# Reading binder edits against a thioredoxin family protein

The target is a thioredoxin family protein from Micrococcales.

Target sequence: MDVTVLYFAGCPSWRTTVERVHMAAEQASVPVEVTTLAVETIEEAQRVGFAGSPTVWLEGTDPFGQPDAVPALACRVYATADGMAGSPTVRQLADALRQRAA

Starting minibinder sequence: GPPSLFVVDWDKKRDEILSVEFEEEPSEEIPLDKIRDVKAEPSPRREGWAHVFFSVDQDDVLIPYQLNVPMRPQ

Predicted structure:
């Protein structure tokens, strides 16, 4: 499964997100290839629909995406079981990987 | 409803945001006492939603954040 982590360098949590993708892939027993993509300009963000850092694509689709999200060079907020956070949790990523692989 | 970081009150008749208040949720990664410079505008892409911008003070560095939240009509 191709996984892309899109990030804005001003947001510190994207490295944590990459680590969590690998942990989630192991837990879900879903083989992954992870690529990172820096989003550096608002034009790039608009072109790819980048709703903030980090964004995770599973086979080119954002499993946490909201319809009509506004593109931005900013950090993204995720709703998790432990409150609002700057990254999806390992559990959220593992569930998304299983759902996409099914 | 699902938990949200903000509650946004909206005068639907005038299409005006009346207030933006914090939802008091525990958050280790986005501590409420470190949030700065909150502003909101009606979302250009989804009626009844607000696009909220804020910064988080992380060791005297302001980290820009954004999120979209449903507005509460008055």
């Amino acid at each position: 499964m191709d996984v892309t982590v899109l990030y804005f360098a001003g947001c510190p949590s994207w490295r944590t997100t990459v680590e969590r993708v690998h942990m989630a892939a192991e837990q879900a027993s879903v083989p992954v290839e992870v690529t990172t993509l820096a989003v550096e300009t608002i034009e790039e963000a608009q072109r790819v629909g980048f709703a903030g850092s980090p964004t995770v694509w599973l086979e080119g689709t954002d499993p946490f995406g909201q319809p009509d999200a506004v593109p931005a060079l900013a950090c993204r907020v995720y709703a998790t079981a432990d409150g609002m956070a700057g990254s999806p949790t390992v559990r959220q990523l593992a569930d998304a990987l299983r759902q996409r692989a099914a | 409803g699902p938990p949200s970081l903000f509650v946004v009150d909206w005068d639907k008749k005038r299409d005006e945001i009346l207030s933006v208040e914090f939802e008091e949720e525990p958050s280790e990664e986005i501590p409420l006492d470190k949030i700065r410079d909150v502003k909101a505008e009606p979302s250009p892409r989804r009626e009844g939603w607000a696009h909220v911008f804020f910064s988080v003070d992380q060791d005297d560095v302001l980290i820009p954040y954004q999120l979209n939240v449903p507005m509460r009509p008055q």

All structures and outcomes here are computed rather than measured, with each effect judged at the predicted interface.

## Variant 1

What does S4→L/Q66→M do to the starting binder?

It is predicted to destabilize the complex. Loop residue S4 only grazes the target, but Q66, on binder strand 5, hydrogen-bonds to the backbone of target A51 and V70. Methionine keeps the main-chain pairing with target C75 but cannot replace those side-chain bonds, a likely cause.

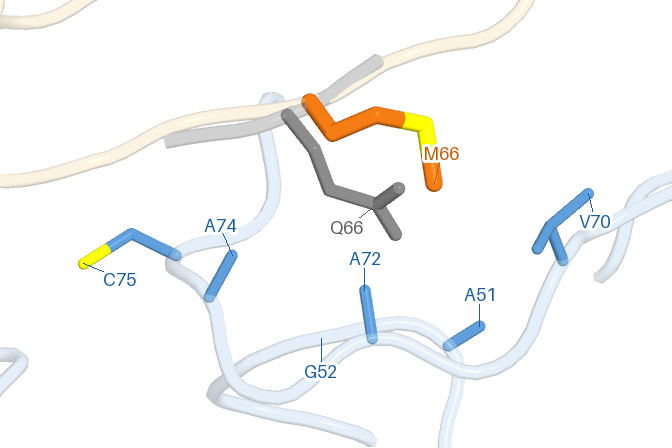
Q66→M, old side chain in gray and new in orange, with target A51, V70 and C75 in blue. These views use one predicted model apiece and draw its polar contacts as dashes; a bond that most other predictions lack is treated as absent in the text.

## Variant 2

How does the binder respond to two loop charge reversals, E29→K/R46→D?

The modelled interaction gets much weaker, and no reliable binding arrangement emerges. Binder E29 normally lies against target A85 and hydrogen-bonds to the G86 backbone, while binder R46 makes little contact. Lysine cannot accept that bond, although either edit could contribute.

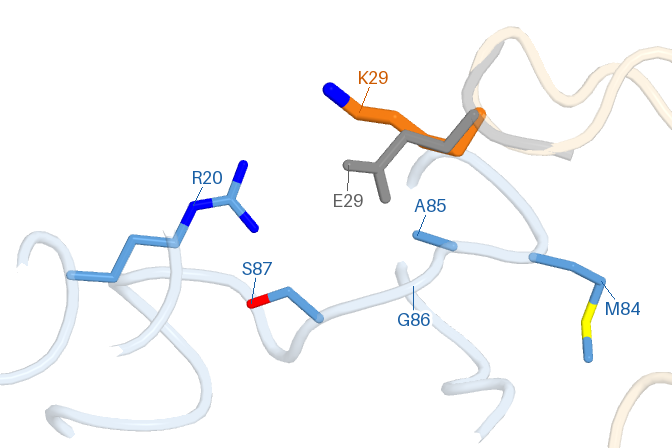
E29→K beside target A85 and G86.

## Variant 3

What follows from R45→L/Q66→D?

This variant is predicted to bind worse. Binder loop position 45 trades target D68 and P71 for V70. The shorter aspartate loses glutamine's bonds to the target A51 and V70 backbone, plausibly because it lacks both reach and a hydrogen-bond donor.

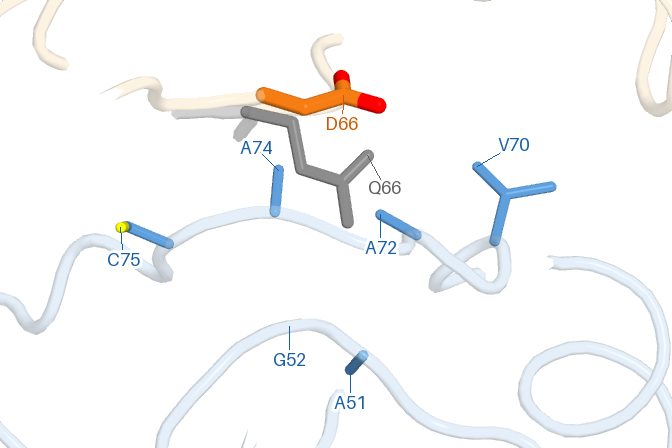
Q66→D near target A51, V70 and C75.

## Variant 4

Does the loop edit E28→P alter the interaction?

Predicted binding is essentially unchanged. Binder E28 has no consistent partner, and proline merely brushes target D82, so the starting design remains the current lead.

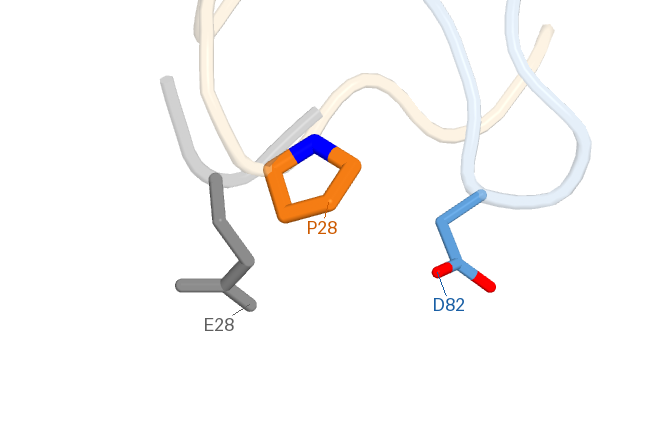
E28→P beside target D82.

## Variant 5

How does H51→V/Y65→M, on strands 4 and 5, fare?

The modelled interaction gets weaker. The new side chains still meet target V70 and C75, respectively, but binder Q66 loses its bond to target A51 and its contact with A74. Replacing the rings may shift Q66 indirectly.

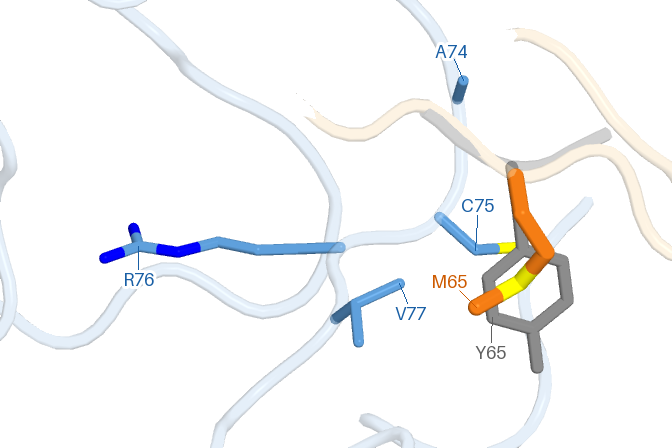
Y65→M near target C75 and V77.

## Variant 6

What happens when R45→L/R46→F makes two loop positions hydrophobic?

The pair is predicted to destabilize the complex. Leucine meets target V70 and phenylalanine meets target D68, while binder Q66 loses its bond to target A51. Removing positive charge beside the target's acidic D68 may also hurt.

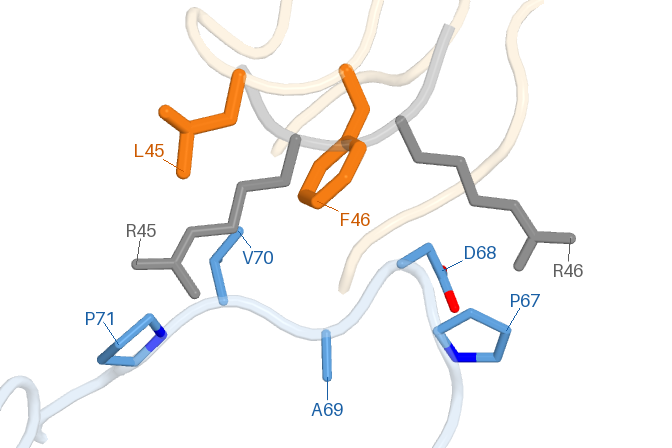
R45→L/R46→F along target P67 to P71.

## Variant 7

What is the effect of P26→H/Y65→I?

The binder is predicted to bind far worse and cannot be placed with confidence. Its loop residue P26 has no regular contact to lose, whereas Y65 rests against target C75. That points toward the branched isoleucine, though this pair does not isolate it.

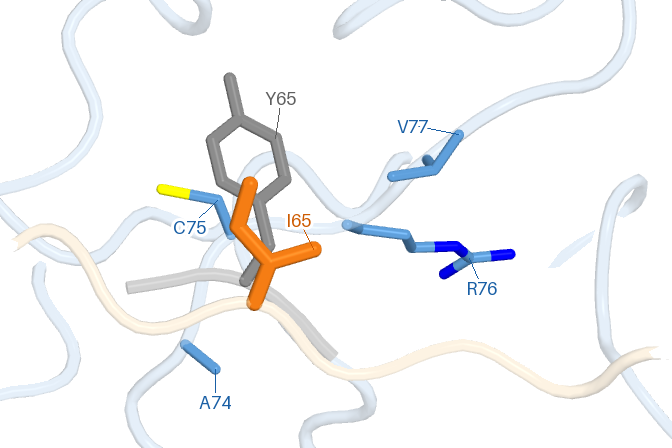
Y65→I near target A74 to V77.

## Variant 8

Where does the loop pair P26→N/E29→D leave the design?

The modelled interaction holds about level, and the current lead stays unchanged. Aspartate preserves the contacts with target A85 and G86, and binder N26 pairs with the target M84 backbone. Bonds to target D68 also appear, perhaps offset by lost packing at target V70, P71 and A74.

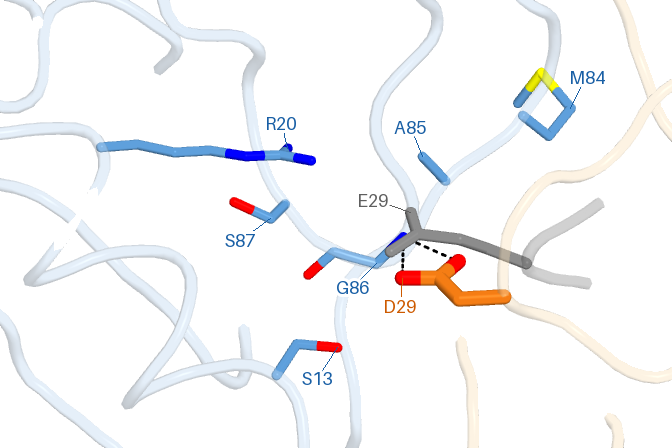
E29→D near target M84, A85 and G86.

## Variant 9

How do the neighboring strand edits Y65→I/Q66→R perform?

They are predicted to destabilize the complex greatly, leaving no dependable bound structure. Tyrosine's ring beside target C75 and glutamine's hydrogen-bonding amide disappear together. Arginine may be too long for glutamine's site, but the two effects cannot be separated.

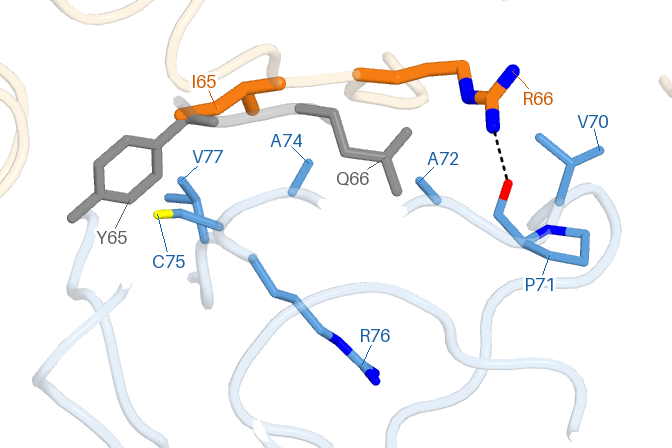
Y65→I/Q66→R near target V70, A74 and C75.

## Variant 10

What comes of the loop edits I30→V/R45→L?

Predicted binding is worse. Binder I30 lies against target V77 and A85, whereas the smaller valine only skims M84, and binder F54 and L67 lose target V77 too. Thinner hydrophobic cover there is a plausible cause, though position 45 also loses its charge and swaps target P71 for V70.

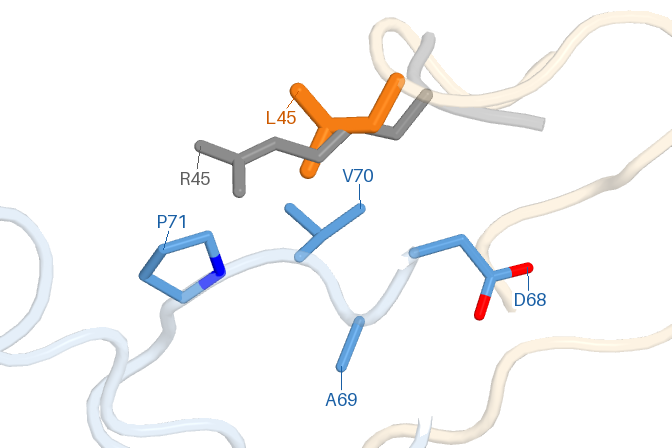
R45→L beside target D68, V70 and P71.

## Variant 11

What does E29→D do alone?

It is predicted to stabilize the complex and enters the current lead. The shorter acid still holds target A85 and G86, while binder P26 and E28 gain main-chain bonds to target M84. It may draw the loop closer, even though binder E28 approaches the like-charged target D82. P26→N apparently masks this benefit in variant 8.

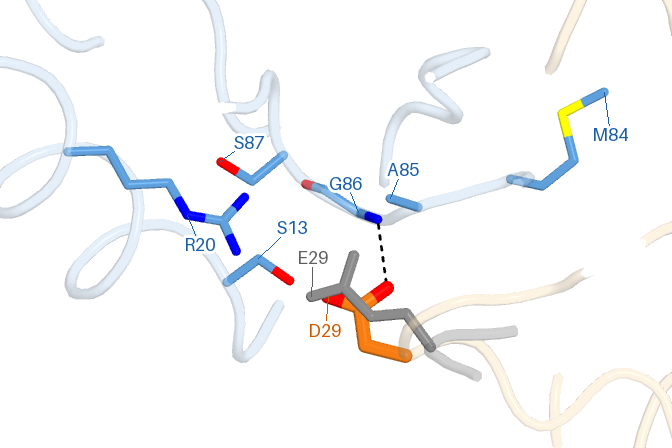
E29→D with target M84 to S87.

## Variant 12

How does F53→V/Y65→W compare with the current lead?

The modelled interaction gets stronger, and both edits are carried forward. Where tyrosine meets only target C75, tryptophan's larger ring spreads across C75, R76, V77 and G86. Binder N68 also gains a hydrogen bond to target D68. Position 53, on binder strand 4, has no lasting contact in either form, so tryptophan is the likelier contributor, though it is not tested alone.

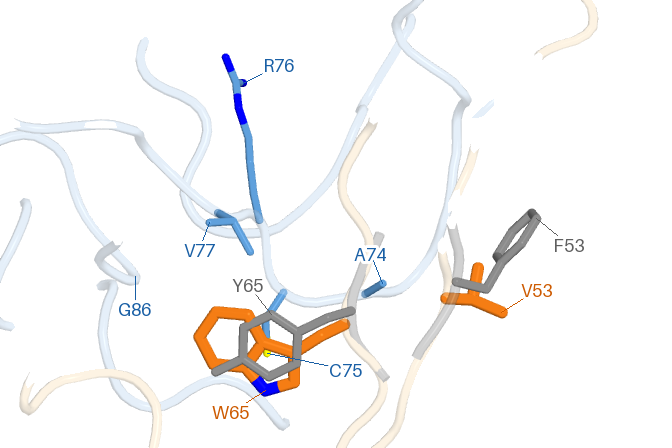
F53→V/Y65→W with target C75, R76, V77 and G86.

## Variant 13

What results from P2→S/L67→P?

This variant is predicted to bind far worse. The contacts explain little: binder loop position 2 stays clear of the target, and position 67 still meets target V77. Proline lacks a backbone hydrogen-bond donor and may distort strand 5, consistent with neighboring binder N68 losing its bond to target D68.

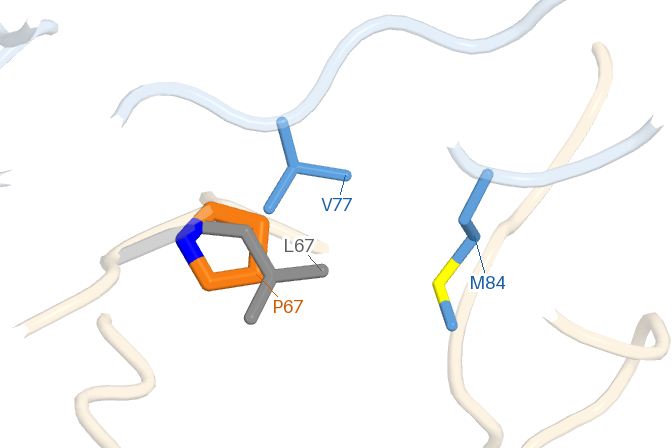
L67→P near target V77 and M84.

## Variant 14

What does the single edit W65→I do?

The modelled interaction gets much weaker, with no trustworthy placement of the binder. Compact, branched isoleucine probably cannot cover the surface that tryptophan spans at target C75 to V77 and G86. This supports suspecting isoleucine in variants 7 and 9.

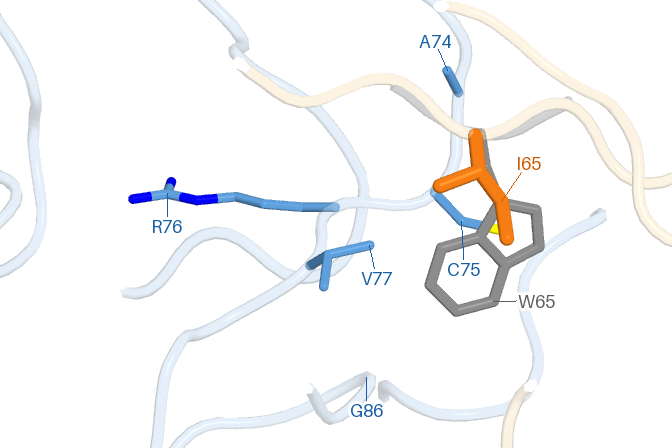
W65→I beside target C75, R76, V77 and G86.

## Variant 15

How does the loop pair P3→A/S43→N fare?

Predicted stability stays about the same, so neither edit is kept. Binder position 3 still just grazes target M84. Binder N43 now bonds to the target D68 backbone and binder R46 forms a salt bridge with that aspartate, but binder N68 lets go of it. The exchanges may cancel.

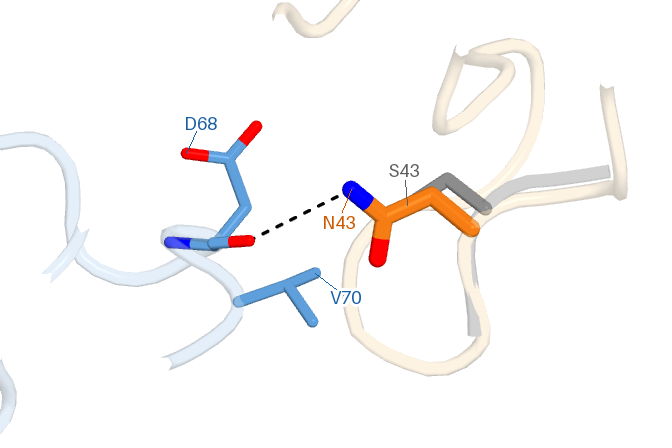
S43→N near target D68 and V70.

## Variant 16

What happens with F22→L/E28→P?

The design is predicted to bind better and becomes the current lead. Unlike glutamate, proline nestles against target D82, G83 and A85, and binder D29 adds packing against target G86, although a few other contacts lapse. Position 22, on binder strand 2, stays off the interface. Since E28→P is neutral in variant 4, any benefit from it may depend on F22→L or on earlier edits such as E29→D.

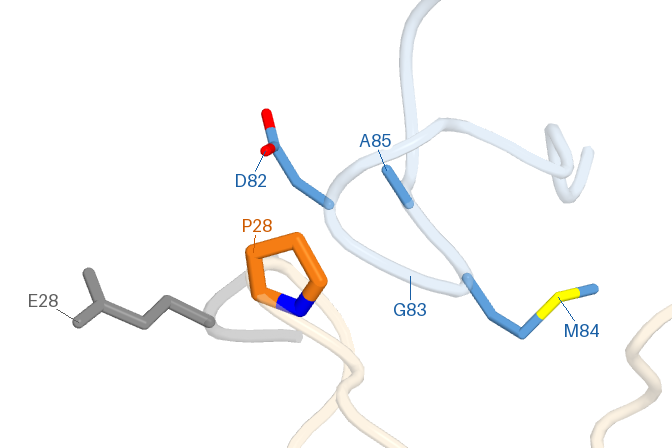
E28→P beside target D82 to A85.

## Variant 17

What is the effect of D29→N/R46→K?

A large destabilization of the complex is predicted. Asparagine still touches target A85 but loses the bond to the G86 backbone, and binder P28 slips off target G83 and A85. Lysine keeps arginine's contact with target D68, which suggests that the missing carboxylate matters most.

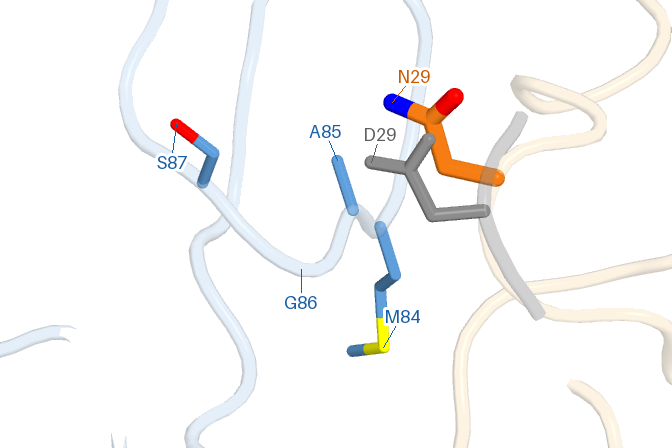
D29→N near target A85 and G86.

## Variant 18

Where does the loop pair E25→K/I30→L take the design?

The modelled interaction gets weaker. Lysine loses glutamate's faint contact with target M84, and leucine meets target V77 as isoleucine does. These small differences offer no clear explanation; either charge reversal or altered branching could matter.

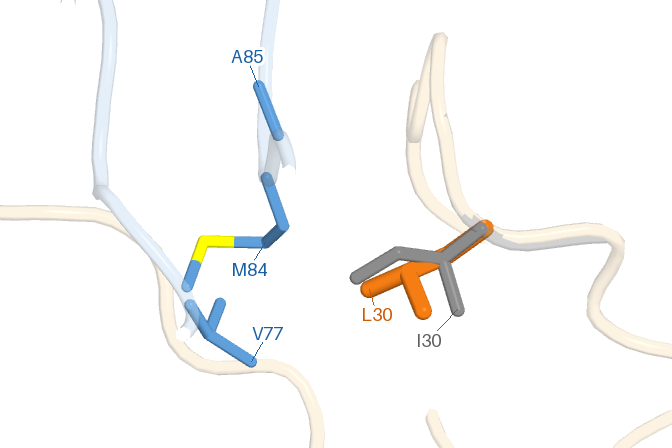
I30→L near target V77, M84 and A85.

## Variant 19

How does the binder respond to R46→K/H51→M?

It is predicted to bind worse. The edited positions still meet target D68 and V70, respectively, yet binder N68 loses its hydrogen bonds and packing with target D68. The cost may be indirect, and neither edit is isolated.

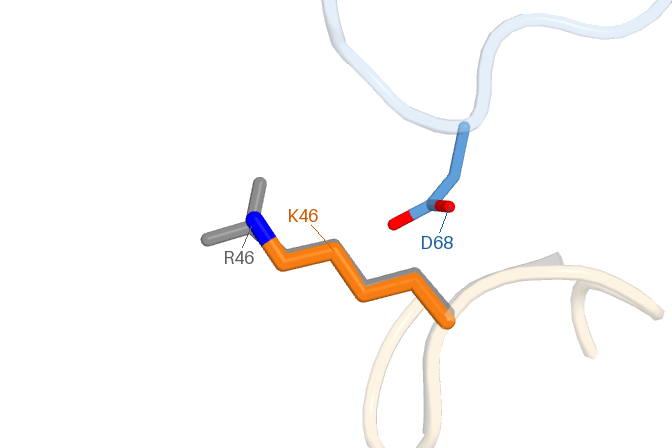
R46→K beside target D68.

## The best design and what the predictions favor

Variant 16 is the best overall. It carries F22→L/E28→P/E29→D/F53→V/Y65→W and is predicted to bind far better than the start, with a confidently modelled interface.

Final sequence: GPPSLFVVDWDKKRDEILSVELEEEPSPDIPLDKIRDVKAEPSPRREGWAHVVFSVDQDDVLIPWQLNVPMRPQ

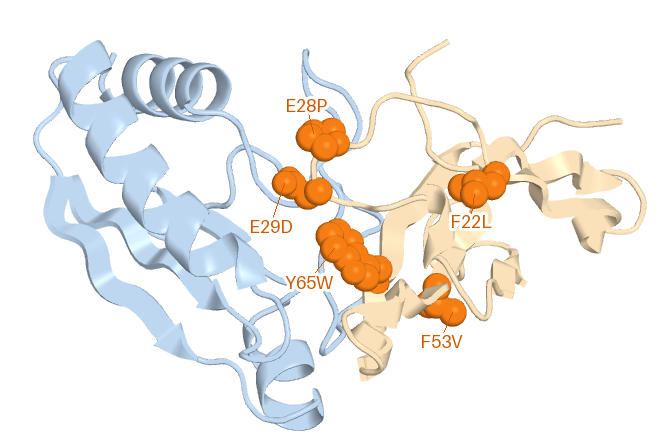
The final complex, target in pale blue and binder in pale orange, with side chains that differ from the start as orange spheres.

The predictions favor a binder strand whose backbone pairs with target C75 through positions 64 and 66. On that strand, they prefer a large aromatic ring at 65, glutamine at 66 to bond to the target A51 and V70 backbone, and leucine at 67 against target V77.

In the binder loop facing target D82 to G86, they favor a short acid at 29, flanked by proline at 28 and by isoleucine at 30, which also covers target V77. Around target D68 to V70, they support keeping binder R45, R46, H51 and N68.

The clearest thing to avoid is isoleucine at binder position 65. Paired edits also argue against removing the acid at 29, replacing Q66, putting proline at 67 or putting leucine at 45.